Q: The target is a SAM domain-containing protein from Rhizophagus, possibly just one domain of it: MSSSASTSTDPLFEEVKGYSTEQLITYLQTKIFNFKENDFTILRNQRINGQAIVTMTQKEFSNPPFNFIYELARNLSNLIARLNNQNTSYKCLD

The starting nanobody, numbered sequentially along its chain, is: QVQLQESGGGLVQSGGSLRLSCAASRNISRFFSMGWYRQAPGNQRELVASILDDGFTLYVDSVKGRFTISRDIAENTVYLQMNSLNPEDTAVYYCKGEEEDGGTYYYYWGKGTQVTVSS

Predicted structure:
Amino acid sequence: MSSSASTSTDPLFEEVKGYSTEQLITYLQTKIFNFKENDFTILRNQRINGQAIVTMTQKEFSNPPFNFIYELARNLSNLIARLNNQNTSYKCLD
Amino acid sequence: QVQLQESGGGLVQSGGSLRLSCAASRNISRFFSMGWYRQAPGNQRELVASILDDGFTLYVDSVKGRFTISRDIAENTVYLQMNSLNPEDTAVYYCKGEEEDGGTYYYYWGKGTQVTVSS
């Protein structure tokens, strides 16, 4: 049940978790999230990679040092929730 | 200072193909990221495809399977092969290069090349 055969070609949770900061930023740019260049600079300066971002909350994105606007923070939180749900949905007894 | 120059745009019929080129004024191996963006009238500039110095590539969903980004370090050029074009692909296409030096990030944009897909 690896199921990464999604029609949107979304990467698996484990693939995203393994992204470097630059791979993560590239992935985020494929989303319609209205990022500004400074938002990416913040992610780089805080060295946020795939392993880190999948554990982050909307509250963290909205507060220092990120200070992302509400729309971006919510979109990121929803993406992270979707990725985590994908993982739990595929965790079967094997 | 780095200059990026796009070429290969033009008018093409729906279903057709174009190959965009982005020539850089210096060695593109110094860019950790290069990419193609597009902007249609009234819209924000959006990512189309990106390639990192480690070979990692990503495409937005709307172009997956139709567009291919590549680079040729010897030619100092990044390409976007665009197949199965449709009118929704009509936009100005921009090349972007990103480099880091001494902890500072530098971003370079081309002037853009127009792609028009007629139905």
């Amino acid at each position: 049940m690896s199921s990464s055969a999604s029609t949107s070609t979304d990467p698996l949770f484990e693939e995203v978790k393994g992204y470097s900061t630059e791979q993560l930023i590239t992935y985020l740019q494929t989303k319609i999230f209205n990022f500004k260049e400074n938002d990416f600079t913040i992610l780089r300066n805080q060295r946020i990679n795939g392993q880190a971002i999948v554990t982050m909350t909307q509250k963290e994105f909205s507060n220092p040092p990120f200070n992302f606007i509400y729309e971006l923070a919510r979109n990121l939180s929803n993406l992270i929730a979707r990725l985590n749900n994908q993982n739990t949905s595929y965790k079967c007894l094997d | 200072q780095v200059q990026l120059q796009e070429s290969g745009g033009g008018l093409v019929q729906s279903g057709g193909s174009l190959r965009l080129s982005c020539a850089a004024s210096r060695n593109i191996s110094r860019f950790f990221s290069m990419g193609w963006y597009r902007q249609a009238p009234g819209n924000q500039r959006e990512l189309v495809a990106s390639i990192l110095d480690d070979g990692f590539t990503l495409y937005v969903d709307s172009v997956k399977g139709r567009f291919t980004i590549s680079r040729d370090i010897a030619e100092n050029t990044v390409y976007l092969q665009m197949n199965s074009l449709n009118p929704e692909d009509t936009a100005v296409y921009y090349c972007k290069g990103e480099e880091e030096d001494g902890g500072t990030y530098y971003y370079y944009w081309g002037k853009g090349t127009q792609v028009t897909v007629s139905s």

A: Every structure and binding effect described here is computed, not measured.

Q: What does Y107K do?

A: It is predicted to strengthen binding. The starting nanobody has no reliable placement on the target, whereas Lys107, in CDR3, lies against the target's Glu37 and forms a salt bridge with it. That charge pairing, which tyrosine cannot offer, probably helps anchor the loop. This variant becomes the template.

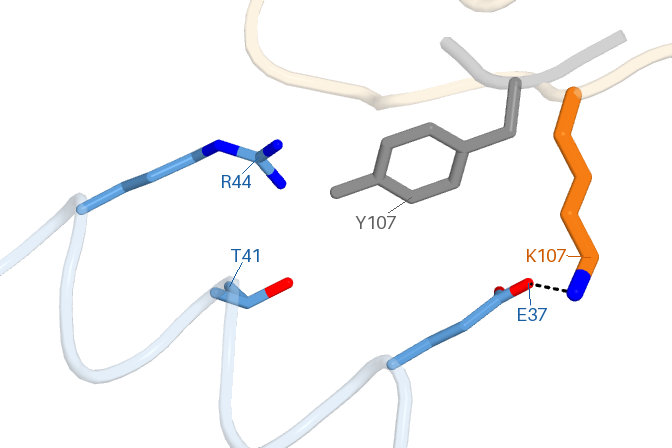
Y107K, with the old side chain in gray, the new one in orange and the target's Glu37, Thr41 and Arg44 in blue. Dashes in these pictures mark polar contacts in a single prediction; only those that persist from model to model count as bonds in the text.

Q: What about F32M+D54T?

A: The pair comes out far behind in the prediction. In the template, Phe32 of CDR1 rests on the target's Glu22, and Asp54 of CDR2 hydrogen-bonds to the target's Gln23. With the ring and the carboxylate both gone, no dependable binding arrangement emerges. Either loss could be responsible.

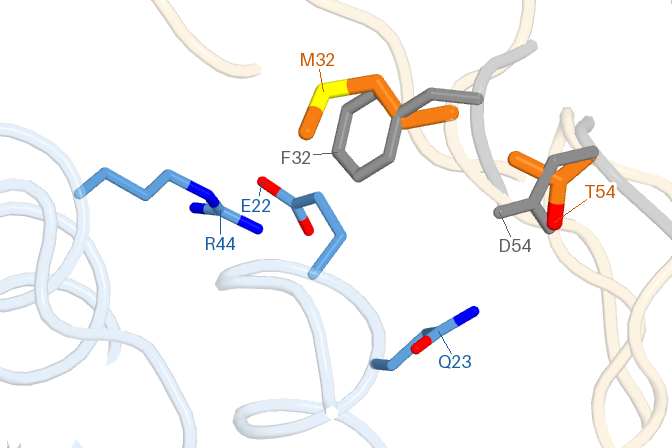
F32M+D54T overlaid on the template's pose, near the target's Glu22, Gln23 and Arg44.

Q: And Y105D?

A: It is predicted to destabilize the complex severely. Tyr105 in CDR3 lies against the target's Arg44, and with aspartate the docking becomes uncertain. An acid might seem a natural partner for arginine, but it offers little packing surface and may be repelled by the target's nearby Glu22.

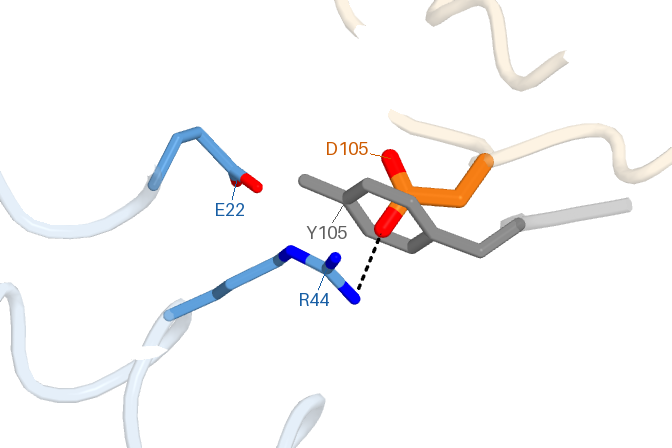
Y105D beside the target's Glu22 and Arg44.

Q: How does L58N+Y105D fare?

A: This variant also falls far behind in the prediction. Leu58 in CDR2 normally covers the target's Thr26, Tyr27 and Thr30, but here the nanobody finds no clear position. Since Y105D does that by itself, little can be learned about Asn58.

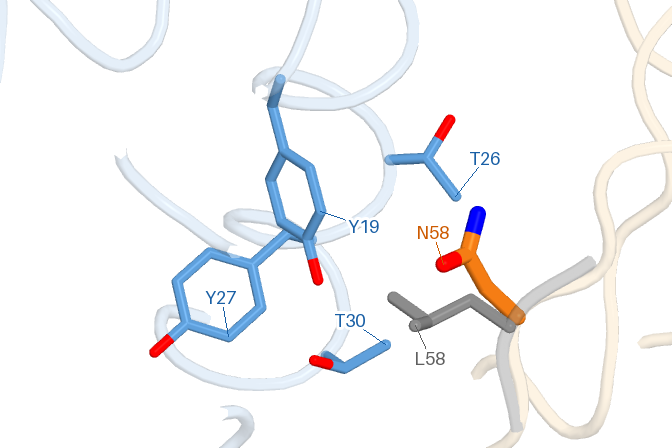
L58N superimposed on the template's pose, with the target's Tyr19, Thr26, Tyr27 and Thr30.

Q: What happens with L58A+Y59H?

A: It is predicted to strengthen binding greatly. Ala58 keeps only Thr26 of leucine's three target partners. His59 grazes the target's Thr30, where Tyr59 has no lasting contact, and the nanobody's framework residue Leu47 now meets Thr30 too. Less bulk may let this face settle against the helix, though the two replacements cannot be credited separately. Both enter the template.

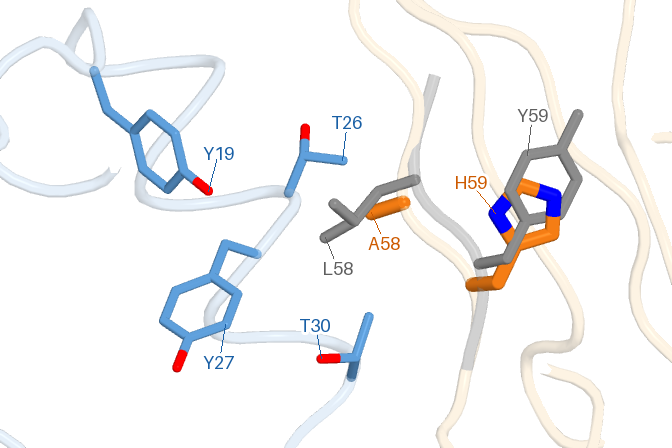
L58A+Y59H facing the target's Tyr19, Thr26, Tyr27 and Thr30.

Q: What is the effect of D54R+K107Q?

A: The prediction rates it highly damaging. Arginine reverses the charge of the residue that hydrogen-bonds to the target's Gln23, while neutral glutamine cannot form the salt bridge to the target's Glu37. No trustworthy pose remains, and either replacement might explain that.

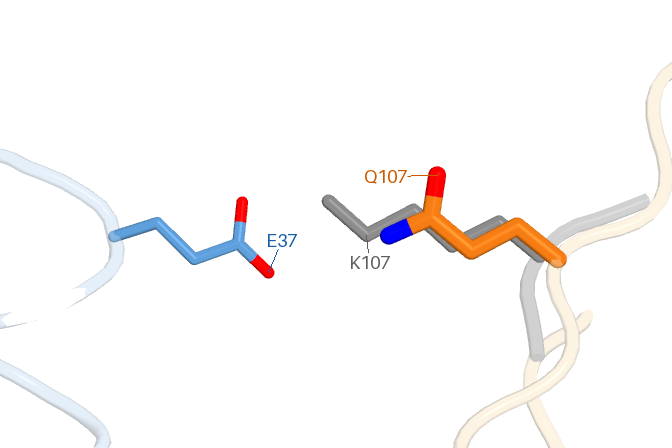
K107Q laid onto the template's pose, near the target's Glu37.

Q: And S50G+F56L?

A: Binding is predicted to weaken sharply. In CDR2, Ser50 only brushes the target's Thr26, whereas Phe56 nestles against the target's Tyr19, Gln23 and Thr26. The variant has no settled placement. Losing the broad aromatic ring seems the likelier cause, although this pair cannot establish it.

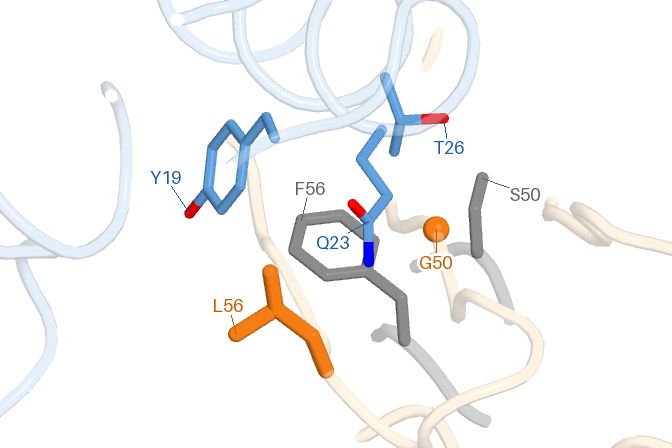
S50G+F56L with the target's Tyr19, Gln23 and Thr26.

Q: How about S33A+S50G?

A: This pair comes out ahead in the prediction. Position 33 in CDR1 makes no persistent target contact before or after, and Gly50 skims the target's Thr26 just as serine does. Farther away, the framework's Lys64 gains a salt bridge to the target's Asp10, while like charges also draw close: the nanobody's Lys64 to the target's Lys31, and its Asp61 to Asp10. The local contacts do not explain the gain. Both replacements join the template, and Gly50's presence here adds to the suspicion against F56L.

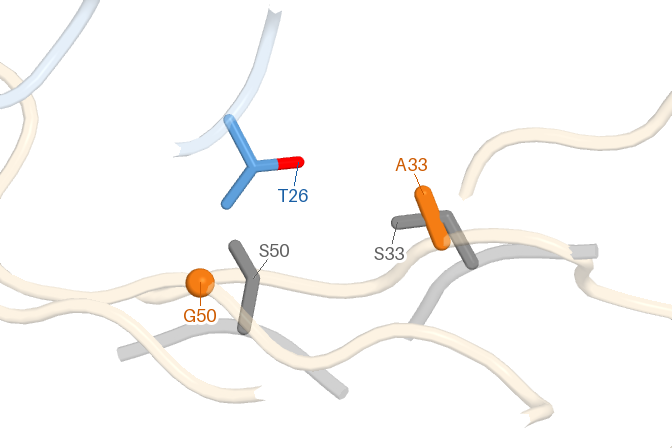
S33A+S50G, shown with the target's Thr26.

Q: What does D54S+E98D do?

A: It is predicted to be very damaging. Ser54 fails to keep the hydrogen bond to the target's Gln23, and Asp98 in CDR3 loses the light touch that Glu98 has on the target's Arg44. The nanobody's Lys107 also loses its salt bridge to Glu37. Both new side chains are smaller and may fall short of their partners, unsettling the wider interface.

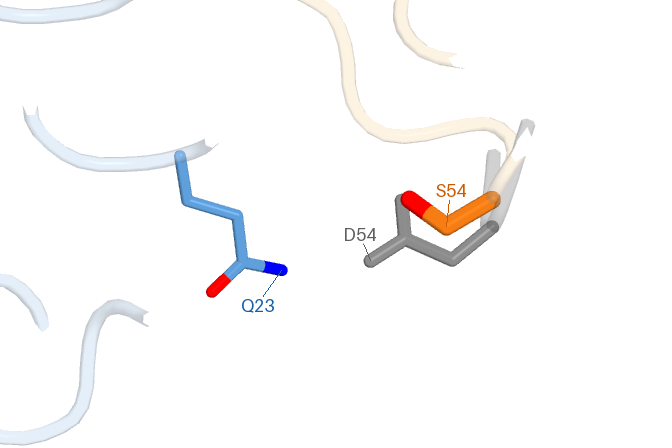
D54S next to the target's Gln23.

Q: And G50S+Y105R?

A: It is predicted to be tolerated, finishing about level with the template. Ser50 still just reaches the target's Thr26. Arg105 keeps the packing on the target's Arg44, despite their like charges, and adds a salt bridge to the target's Glu22. The nanobody's Leu52 gains contact with Thr26, but its Phe32 leaves Glu22, and its Asp61 and Lys64 part from Asp10. Gains and losses apparently cancel, and the template stays.

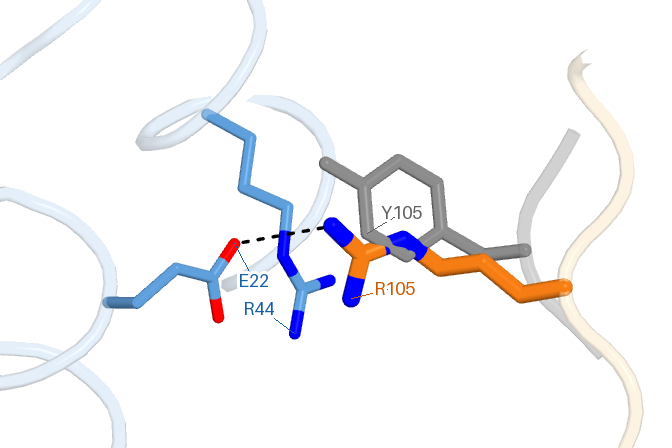
Y105R with the target's Glu22 and Arg44.

Q: What comes of F56Q+K107R?

A: The complex is predicted to be strongly destabilized, and its geometry becomes uncertain. Glutamine puts a flexible polar chain where the ring meets the target's Tyr19, Gln23 and Thr26. Arginine retains the positive charge that pairs with the target's Glu37, so position 56 is the more obvious suspect, but arginine's different shape could also matter.

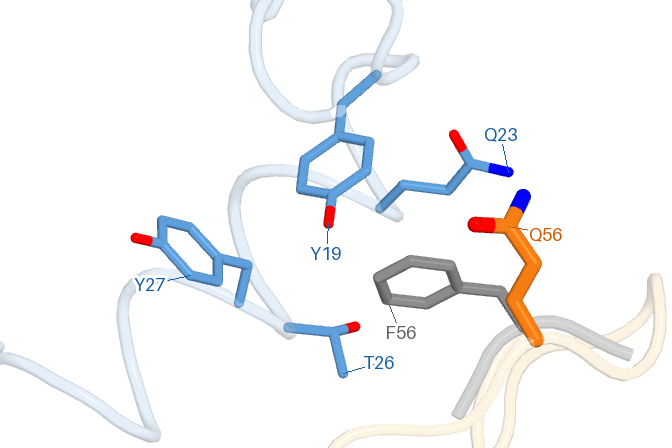
F56Q overlaid on the template's pose, among the target's Tyr19, Gln23, Thr26 and Tyr27.

Q: What about F56Y?

A: It lands far behind in the prediction. Adding a single hydroxyl leaves the nanobody without a convincing pose. The site formed by the target's Tyr19, Gln23 and Thr26 may have no room or hydrogen-bond partner for a polar group at the ring's tip.

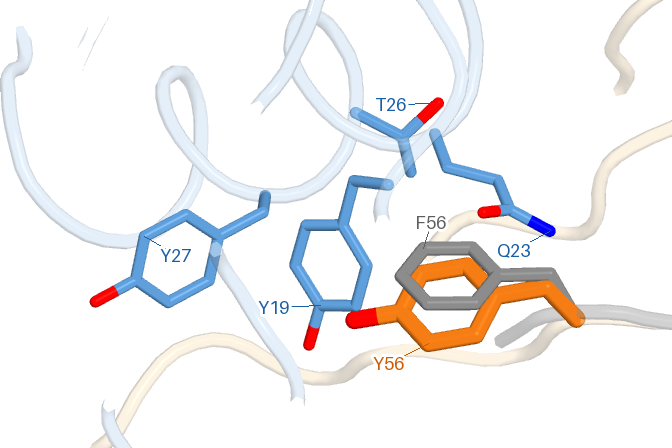
F56Y placed on the template's pose, with the target's Tyr19, Gln23, Thr26 and Tyr27.

Q: And F56W+Y105I?

A: This is predicted to weaken binding. Trp56 keeps phenylalanine's contacts with the target's Tyr19, Gln23 and Thr26, and Ile105 still leans on the target's Arg44, but the nanobody's Asp54 loses its hydrogen bond to Gln23. The wider ring may nudge CDR2 aside, though isoleucine could share the cost. Tryptophan's fit suggests that size alone is not tyrosine's problem at position 56.

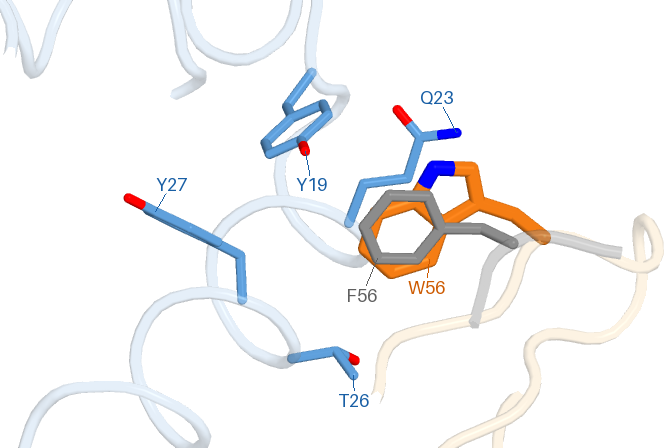
F56W against the target's Tyr19, Gln23, Thr26 and Tyr27.

Q: How does A58Y fare?

A: The prediction puts it far behind. Ala58 sits against the target's Thr26, and with tyrosine there the nanobody has no reliable placement. A large, rigid ring probably crowds the helix, consistent with leucine being accommodated and alanine belonging to a better-ranked variant.

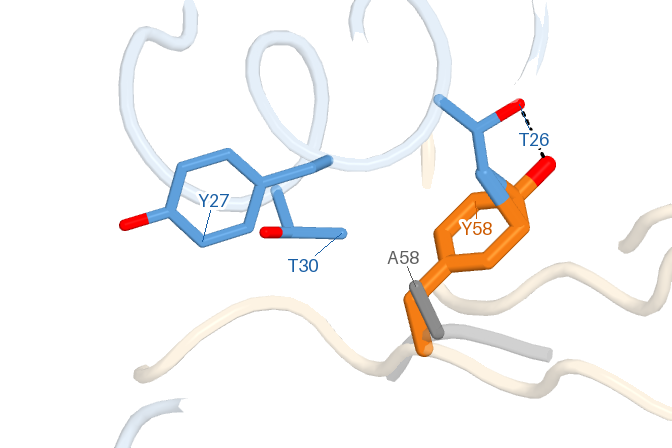
A58Y superimposed on the template's pose, by the target's Thr26, Tyr27 and Thr30.

Q: What happens with F32G+D54F?

A: Predicted binding weakens drastically, and no clear docking survives. Glycine removes the side chain resting on the target's Glu22, while phenylalanine cannot supply the hydrogen bond to the target's Gln23. Their separate costs are unknown.

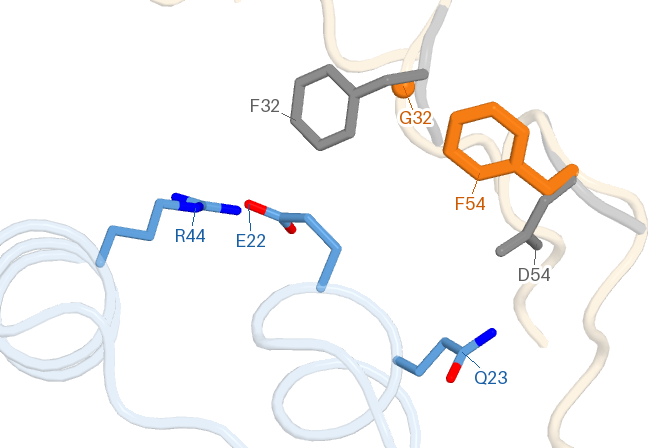
F32G+D54F laid onto the template's pose, near the target's Glu22, Gln23 and Arg44.

Q: And F32W+F56L?

A: The pair is predicted to destabilize the complex heavily, leaving its arrangement undefined. It enlarges the ring beside the target's Glu22 and removes the one against the target's Tyr19, Gln23 and Thr26. Because F56L appears in another badly ranked variant, Trp32 need not be at fault.

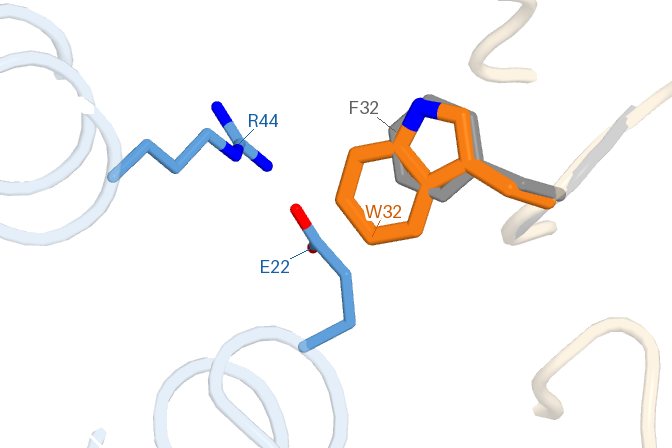
F32W overlaid on the template's pose, with the target's Glu22 and Arg44.

Q: What about F32R+F56H?

A: It is predicted to be severely damaging, again without a dependable pose. Arg32 could in principle pair with the target's Glu22, but the target's Arg44 is also nearby. His56 brings a smaller, more polar ring to the Tyr19 site on the target. Neither effect is isolated.

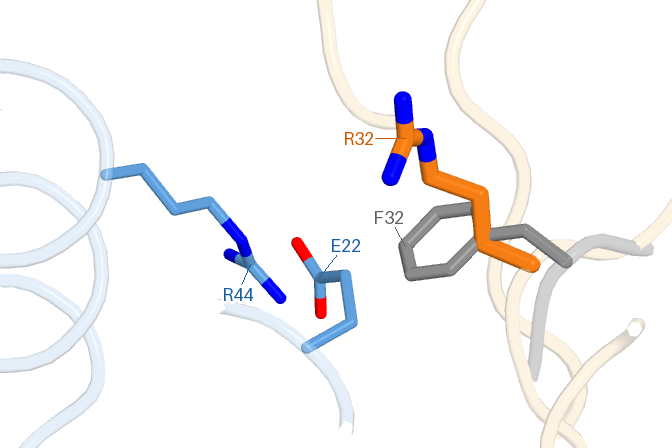
F32R placed on the template's pose, beside the target's Glu22 and Arg44.

Q: Which design is best overall?

A: The template carrying S33A+S50G+L58A+Y59H+Y107K comes out far ahead of the start in the prediction, with a confidently modelled interface. Its sequence is: QVQLQESGGGLVQSGGSLRLSCAASRNISRFFAMGWYRQAPGNQRELVAGILDDGFTAHVDSVKGRFTISRDIAENTVYLQMNSLNPEDTAVYYCKGEEEDGGTYYKYWGKGTQVTVSS

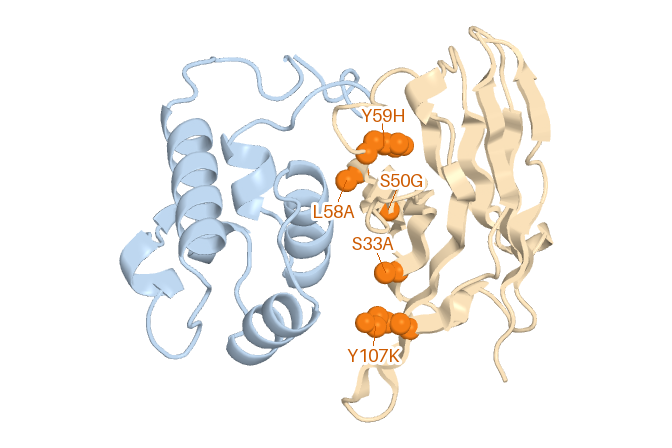
The final complex, with the target in pale blue, the nanobody in pale orange and side chains that differ from the start as orange spheres.

Q: What does this target want from a binder?

A: The predictions favor a close fit along the target's helix from Glu22 to Lys31. In the nanobody, that means phenylalanine at 56 against Tyr19, Gln23 and Thr26, a small residue at 58, and Leu47, Leu52 and Val60 supplying further packing. Keeping the nanobody's Asp54 for Gln23 and its Phe32 for Glu22 looks prudent, although those positions change only in pairs.

They also favor complementary charges around that patch. The nanobody's Lys107 and Lys96 pair with the target's Glu37, its Lys64 with Asp10, and its Asp61 with Lys31. Position 105 appears to need enough side chain to lie against the target's Arg44, as tyrosine or arginine provides.

The clearest things to avoid, by these predictions, are aspartate at 105 and tyrosine at 56 or 58, each very costly on its own. More broadly, every variant that gives up Phe56 or Asp54 falls behind.